# Shaping a minibinder for a bacterial DNA repair methyltransferase

Our target was a bacterial methylated-DNA--protein-cysteine methyltransferase, a protein that repairs DNA by moving a methyl group from a damaged base onto one of its own cysteines.

The target sequence: MNYYQYQTVLGLLTICEENDAVIAINVGHYSENKGEKRESELIRRTYKQFVEYLDGKRKVFDLPLSLKGTDFQKQVWQALRDIPYGETRSYKQIAVAIGNPKAVRAVGMANNRNPLLIVVPCHRVIGTDGKMVGYAAGMDKKEFLLRLEGSLL

The starting design, a minibinder of 67 residues: MDKEFLRELEEYMRRLFFEEKVSFFKGFYAVMDRLDKKGLSGDKRWETLREMLEILIRVWTEYPKSQ

The site lay along the target's last helix, where F144 was surrounded by the charged residues D140, K141, E143 and R147. On one side was a target loop carrying V9 and L10, and on the other was the target's tail, with G150 and L153. The binder faced this surface with its second and third helices.

Every structure and outcome here came from computational prediction, and none was measured. In each round, a script made one or two substitutions in the running best, and the variant was compared with that design.

## Helix 2 and its neighbours on helix 3

Round 1 changed F to V at position 24, and the predicted effect was strongly negative. From helix 2, the phenylalanine had rested against target V9 and F144. With valine, the binder could not be placed reliably, probably because so short a side chain could not span the target's loop and helix.

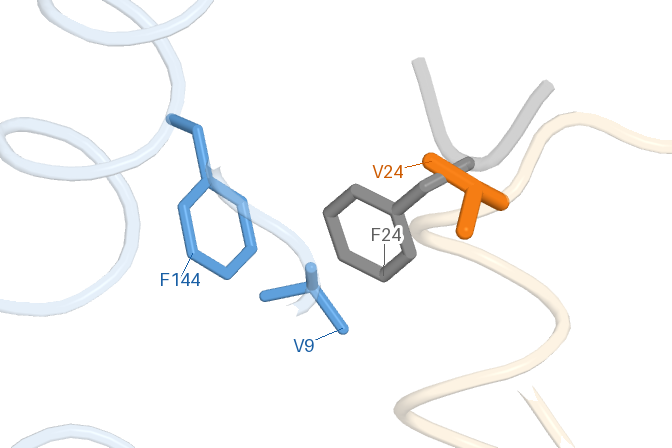
F to V at position 24 beside target V9 and F144, with the old side chain gray, the new one orange and target residues blue. Each close-up shows one of several predicted models, with close polar atoms joined by dashes; a bond that most other predictions lack is treated as absent in the text.

Round 2 combined F to K at position 25 with I to V at position 57, a pair predicted to be very harmful. Binder F25 had nestled among target L10, D140, K141 and F144, while I57 on helix 3 had met target F144. No convincing complex emerged. Losing the ring was a plausible cause, although this round could not separate the substitutions.

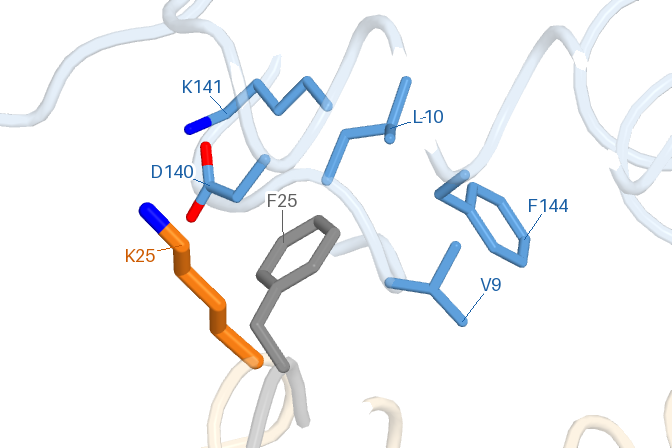
F to K at position 25, overlaid on the earlier pose, with target V9, L10, D140, K141 and F144.

In round 3, L to P at position 49 was predicted to destabilize the complex severely. The leucine had only grazed target R147 and L152, yet the binder's placement became uncertain. Proline lacks the backbone hydrogen that helical hydrogen bonding requires, so it may have distorted helix 3 as well as removing the leucine's shape.

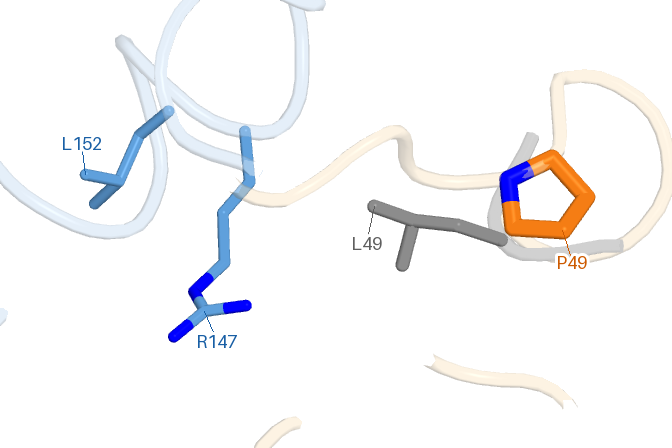
L to P at position 49, near target R147 and L152.

Round 4 tried M to W at position 32, giving what was expected to be a much weaker binder. The flexible methionine on helix 2 had lain against target R147. Tryptophan left no dependable arrangement to inspect, but its rigid rings may have been too bulky there. The starting design remained the running best.

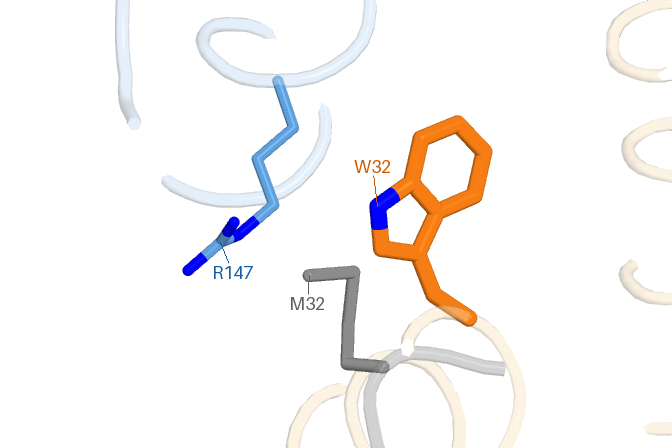
M to W at position 32, beside target R147.

## Along helix 3 and across to position 29

Round 5 changed E to R at position 54 and was predicted to stabilize the complex greatly. Neither residue held a steady contact with the target from this spot on helix 3, so direct contacts did not explain the result. Nearby, however, binder L49 now met target L153, and binder L53 met target L148. Reversing the charge may have helped the helix settle against the target. This variant became the running best.

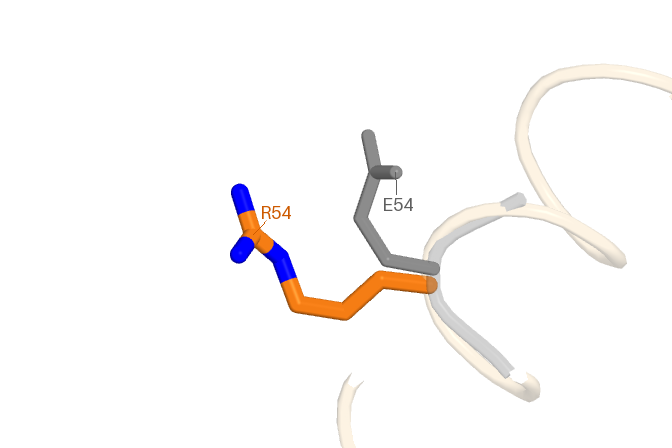
E to R at position 54, with no target residue near enough to draw.

Round 6 paired Y to F at position 29 with L to Y at position 49, and together they were expected to hurt badly. Binder Y29 on helix 2 had touched target D140 and E143, hydrogen bonding to the latter, while L49 had leaned on target L153. The variant had no trustworthy placement. The missing hydroxyl at 29, the added bulk at 49, or both could have been responsible.

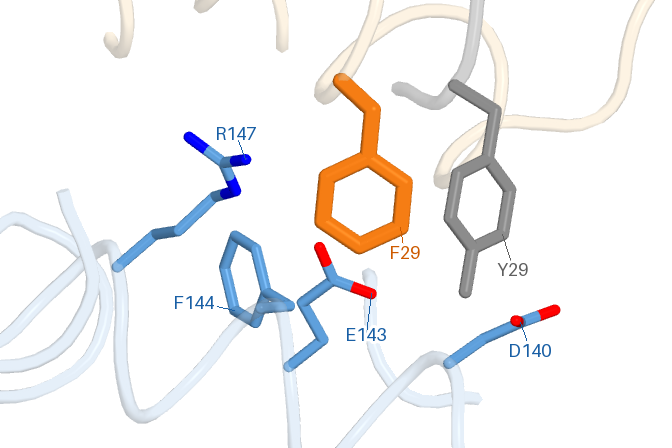
Y to F at position 29, with target D140, E143, F144 and R147.

For round 7, L to K at position 53, the predicted effect was sharply negative. The leucine had sat against target R147 and L148, and with lysine the complex was no longer well defined. A positive charge probably suited neither the arginine nor the oily leucine beside it.

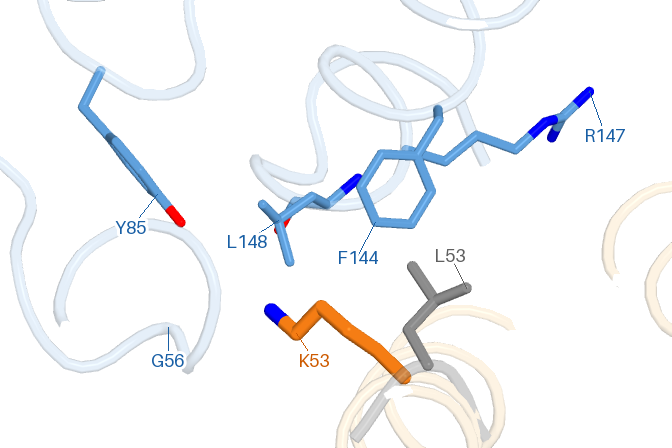
L to K at position 53, overlaid on the earlier pose, with target G56, Y85, F144, R147 and L148.

Round 8 combined I to V at position 57 with P to Q at position 64, a pair predicted to be helpful. Isoleucine had reached target V9 and F144, whereas valine kept only V9. Position 64 had no lasting target contact before or after. The smaller side chain may have fitted more comfortably, or removing proline may have steadied the end of helix 3, but neither could be credited alone. Both joined R54 in the running best.

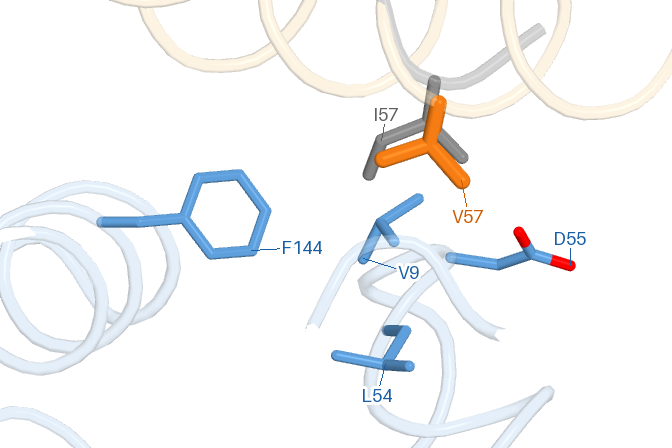
I to V at position 57, with target V9, L54, D55 and F144.

## The target's charged flank and the binder's loop

Round 9 brought M to D at position 32 and R to S at position 54, which were predicted to destabilize the complex severely. Binder M32 had contacted target R147, and R54 had just brushed target D55. No reliable arrangement remained. Aspartate might seem a natural partner for arginine, but it lacks methionine's reach and nonpolar surface. Losing the positive charge at 54 could also have mattered.

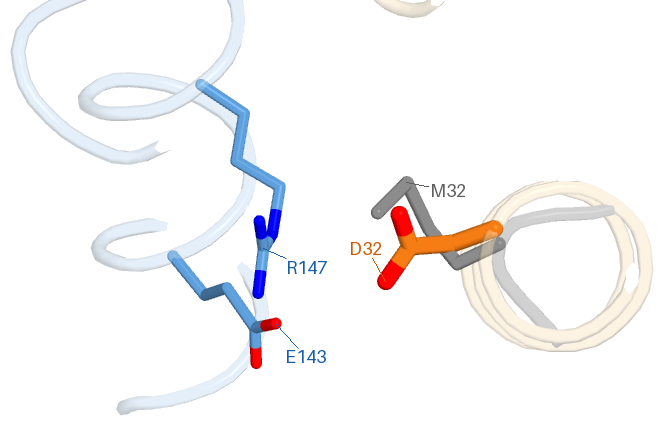
M to D at position 32, overlaid on the earlier pose, with target E143 and R147.

In round 10, F to K at position 28 was predicted to be very harmful. This helix 2 ring had covered target E143, F144 and R147, and the lysine variant could not be positioned with confidence. Charged residues have carbon stems, which the ring probably used together with target F144 as one nonpolar surface.

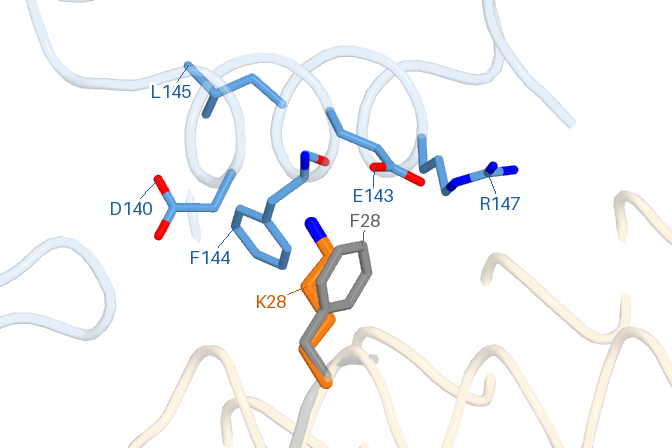
F to K at position 28, overlaid on the earlier pose, with target D140, E143, F144, L145 and R147.

Round 11 changed S to K at position 41 and was predicted to be harmless, with no clear gain. In the loop between binder helices 2 and 3, neither side chain engaged the target consistently, so the new charge presumably faced water. The running best kept its serine.

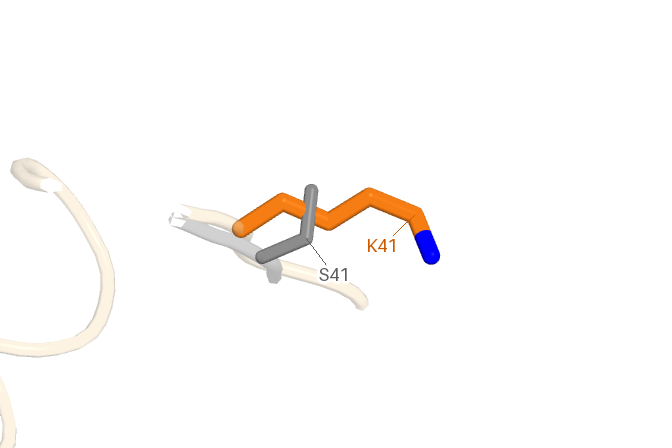
S to K at position 41, with no target residue within drawing range.

Round 12 tried Y to K at position 29, and the predicted effect was neutral. Tyrosine's contacts with target D140 and E143, including its hydrogen bond, gave way to a salt bridge with D140. Binder L53 also gained contact with target F144. One polar interaction apparently compensated for another at this acidic edge, and the substitution was not carried forward.

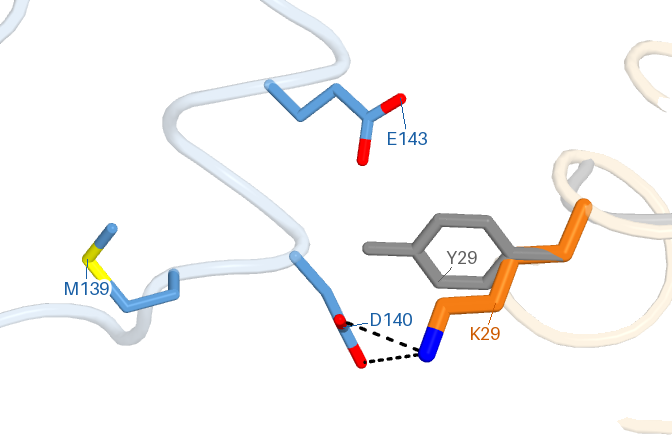
Y to K at position 29, with target M139, D140 and E143.

## From the target's tail to its V9 loop

Round 13 paired L to W at position 49 with L to D at position 53, and the result was expected to be a far weaker binder. Binder L49 had met target L153, and L53 had met target R147 and L148. The variant found no clear seat. Crowding at 49 and a buried charge at 53 were both plausible explanations.

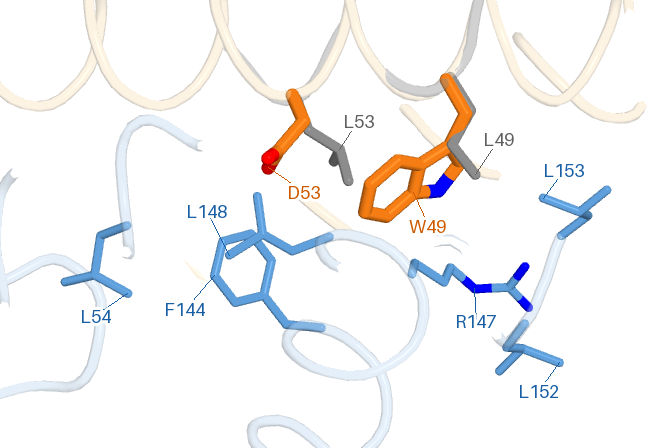
L to D at position 53 and L to W at position 49, overlaid on the earlier pose, with target L54, F144, R147, L148, L152 and L153.

Round 14 changed W to I at position 46 and V to L at position 57, with a strongly negative predicted effect. On helix 3, tryptophan had covered target G150 and L153, but isoleucine retained only L153. Leucine at 57 kept target V9 and added F144, so gaining a contact was no guarantee of improvement. The smaller cover over the target's tail or the extra bulk at 57 may have been the cost.

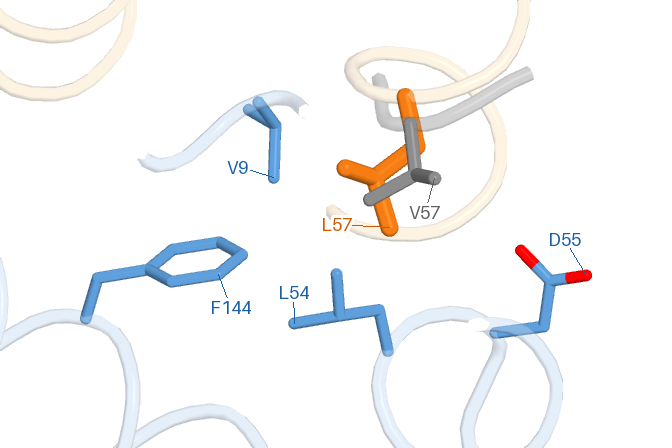
V to L at position 57, with target V9, L54, D55 and F144.

Round 15, V to A at position 57, was expected to hurt a great deal. Valine had rested against target V9, which alanine could scarcely reach. Because this substitution came alone, it suggested that the position needed enough nonpolar volume to meet the target's loop.

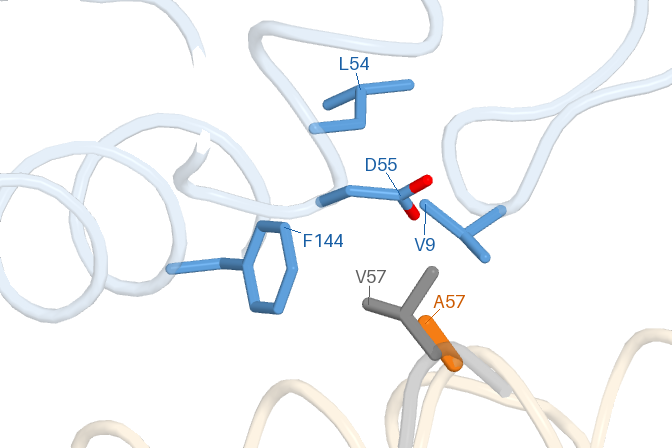
V to A at position 57, with target V9, L54, D55 and F144.

In round 16, F to V at position 24 and V to M at position 57 were together predicted to be very harmful. Both original residues had touched target V9, and binder F24 had also reached target F144. The binder's position became unclear. The substitution at 24 had done similar damage alone in round 1, so all we could say of methionine was that it offered no rescue.

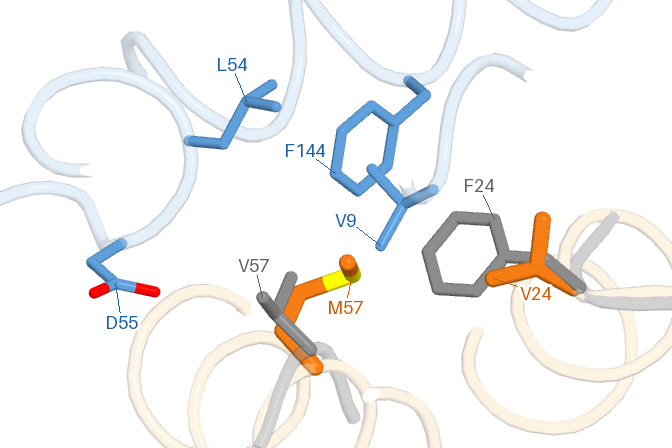
F to V at position 24 and V to M at position 57, overlaid on the earlier pose, with target V9, L54, D55 and F144.

Round 17 changed L to I at position 49 and was predicted to destabilize the complex greatly. Leucine had lain against target L153, whereas isoleucine only skimmed L153 and R147, although binder L53 gained target F144. The two side chains are equal in size, but isoleucine branches nearer the backbone. Shape therefore seemed to matter, consistent with the proline, tyrosine and tryptophan variants here.

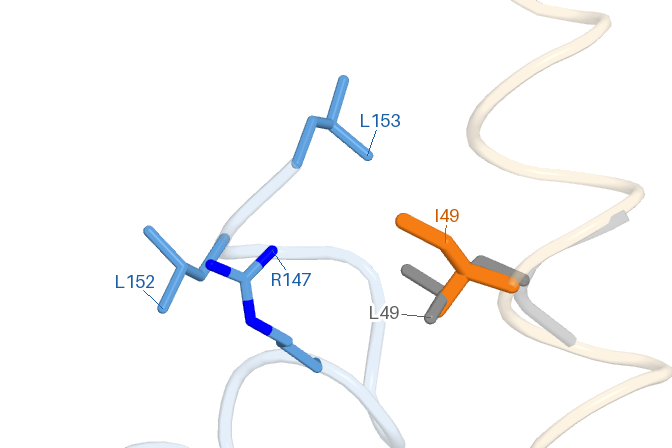
L to I at position 49, with target R147, L152 and L153.

Round 18 tried F to D at position 25, which was expected to hurt severely. The ring had fitted among target L10, D140, K141 and F144, and without it no credible complex was modelled. Aspartate may have been repelled by target D140, but lost nonpolar surface was the simpler inference, since it also fitted the lysine variant of round 2.

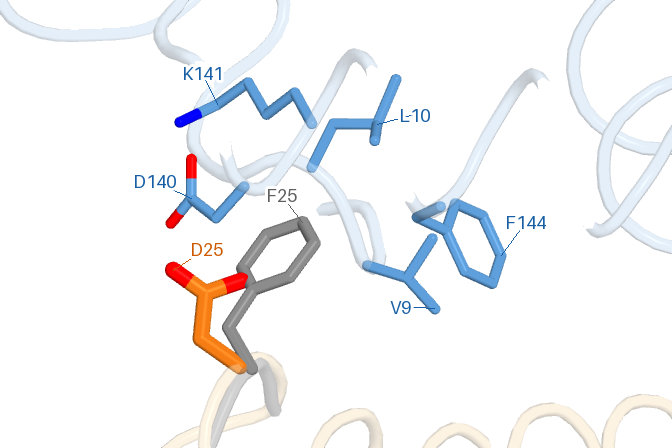
F to D at position 25, overlaid on the earlier pose, with target V9, L10, D140, K141 and F144.

## The whole interface

The overall best was the design from round 8, carrying E to R at position 54, I to V at position 57 and P to Q at position 64. It was expected to be a much stronger binder than the start, and its interface was modelled with confidence.

Its sequence: MDKEFLRELEEYMRRLFFEEKVSFFKGFYAVMDRLDKKGLSGDKRWETLREMLRILVRVWTEYQKSQ

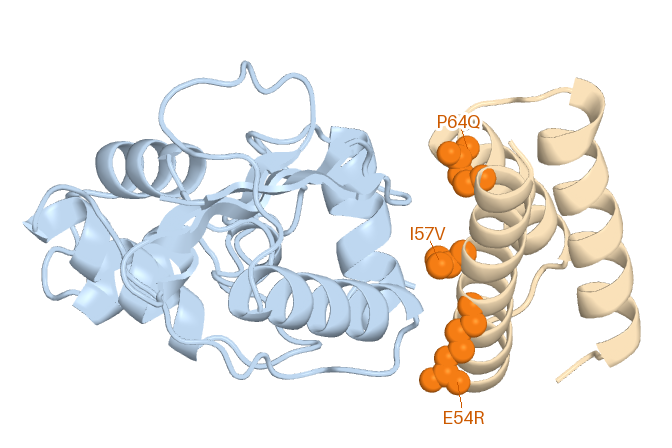
The final complex, with the target pale blue, the binder pale orange and side chains that differ from the start as orange spheres.

So what did this target want? On binder helix 2, the predictions favored aromatic rings at 24, 25 and 28, gathered around target F144, and a flexible methionine at 32 against target R147. Position 29 accepted either tyrosine or lysine as a partner for the target's acidic edge.

On helix 3, they favored tryptophan at 46 and leucine at 49 over the target's tail, where binder R45 also hydrogen bonded to the backbone of target L153. Leucine at 53 met target R147 and L148, while valine at 57 and tryptophan at 60 met the target's V9 loop, though positions 45 and 60 were never varied. Outside the steady contacts, arginine was preferred to glutamate at 54, and glutamine at 64 was favored in company with valine at 57.

The predictions argued against charges at 25, 28 and 53, against shrinking 24 to valine or 57 to alanine, and against a bulky ring at 32. At 49, they discouraged both a helix-breaking proline and a change of shape as small as leucine to isoleucine.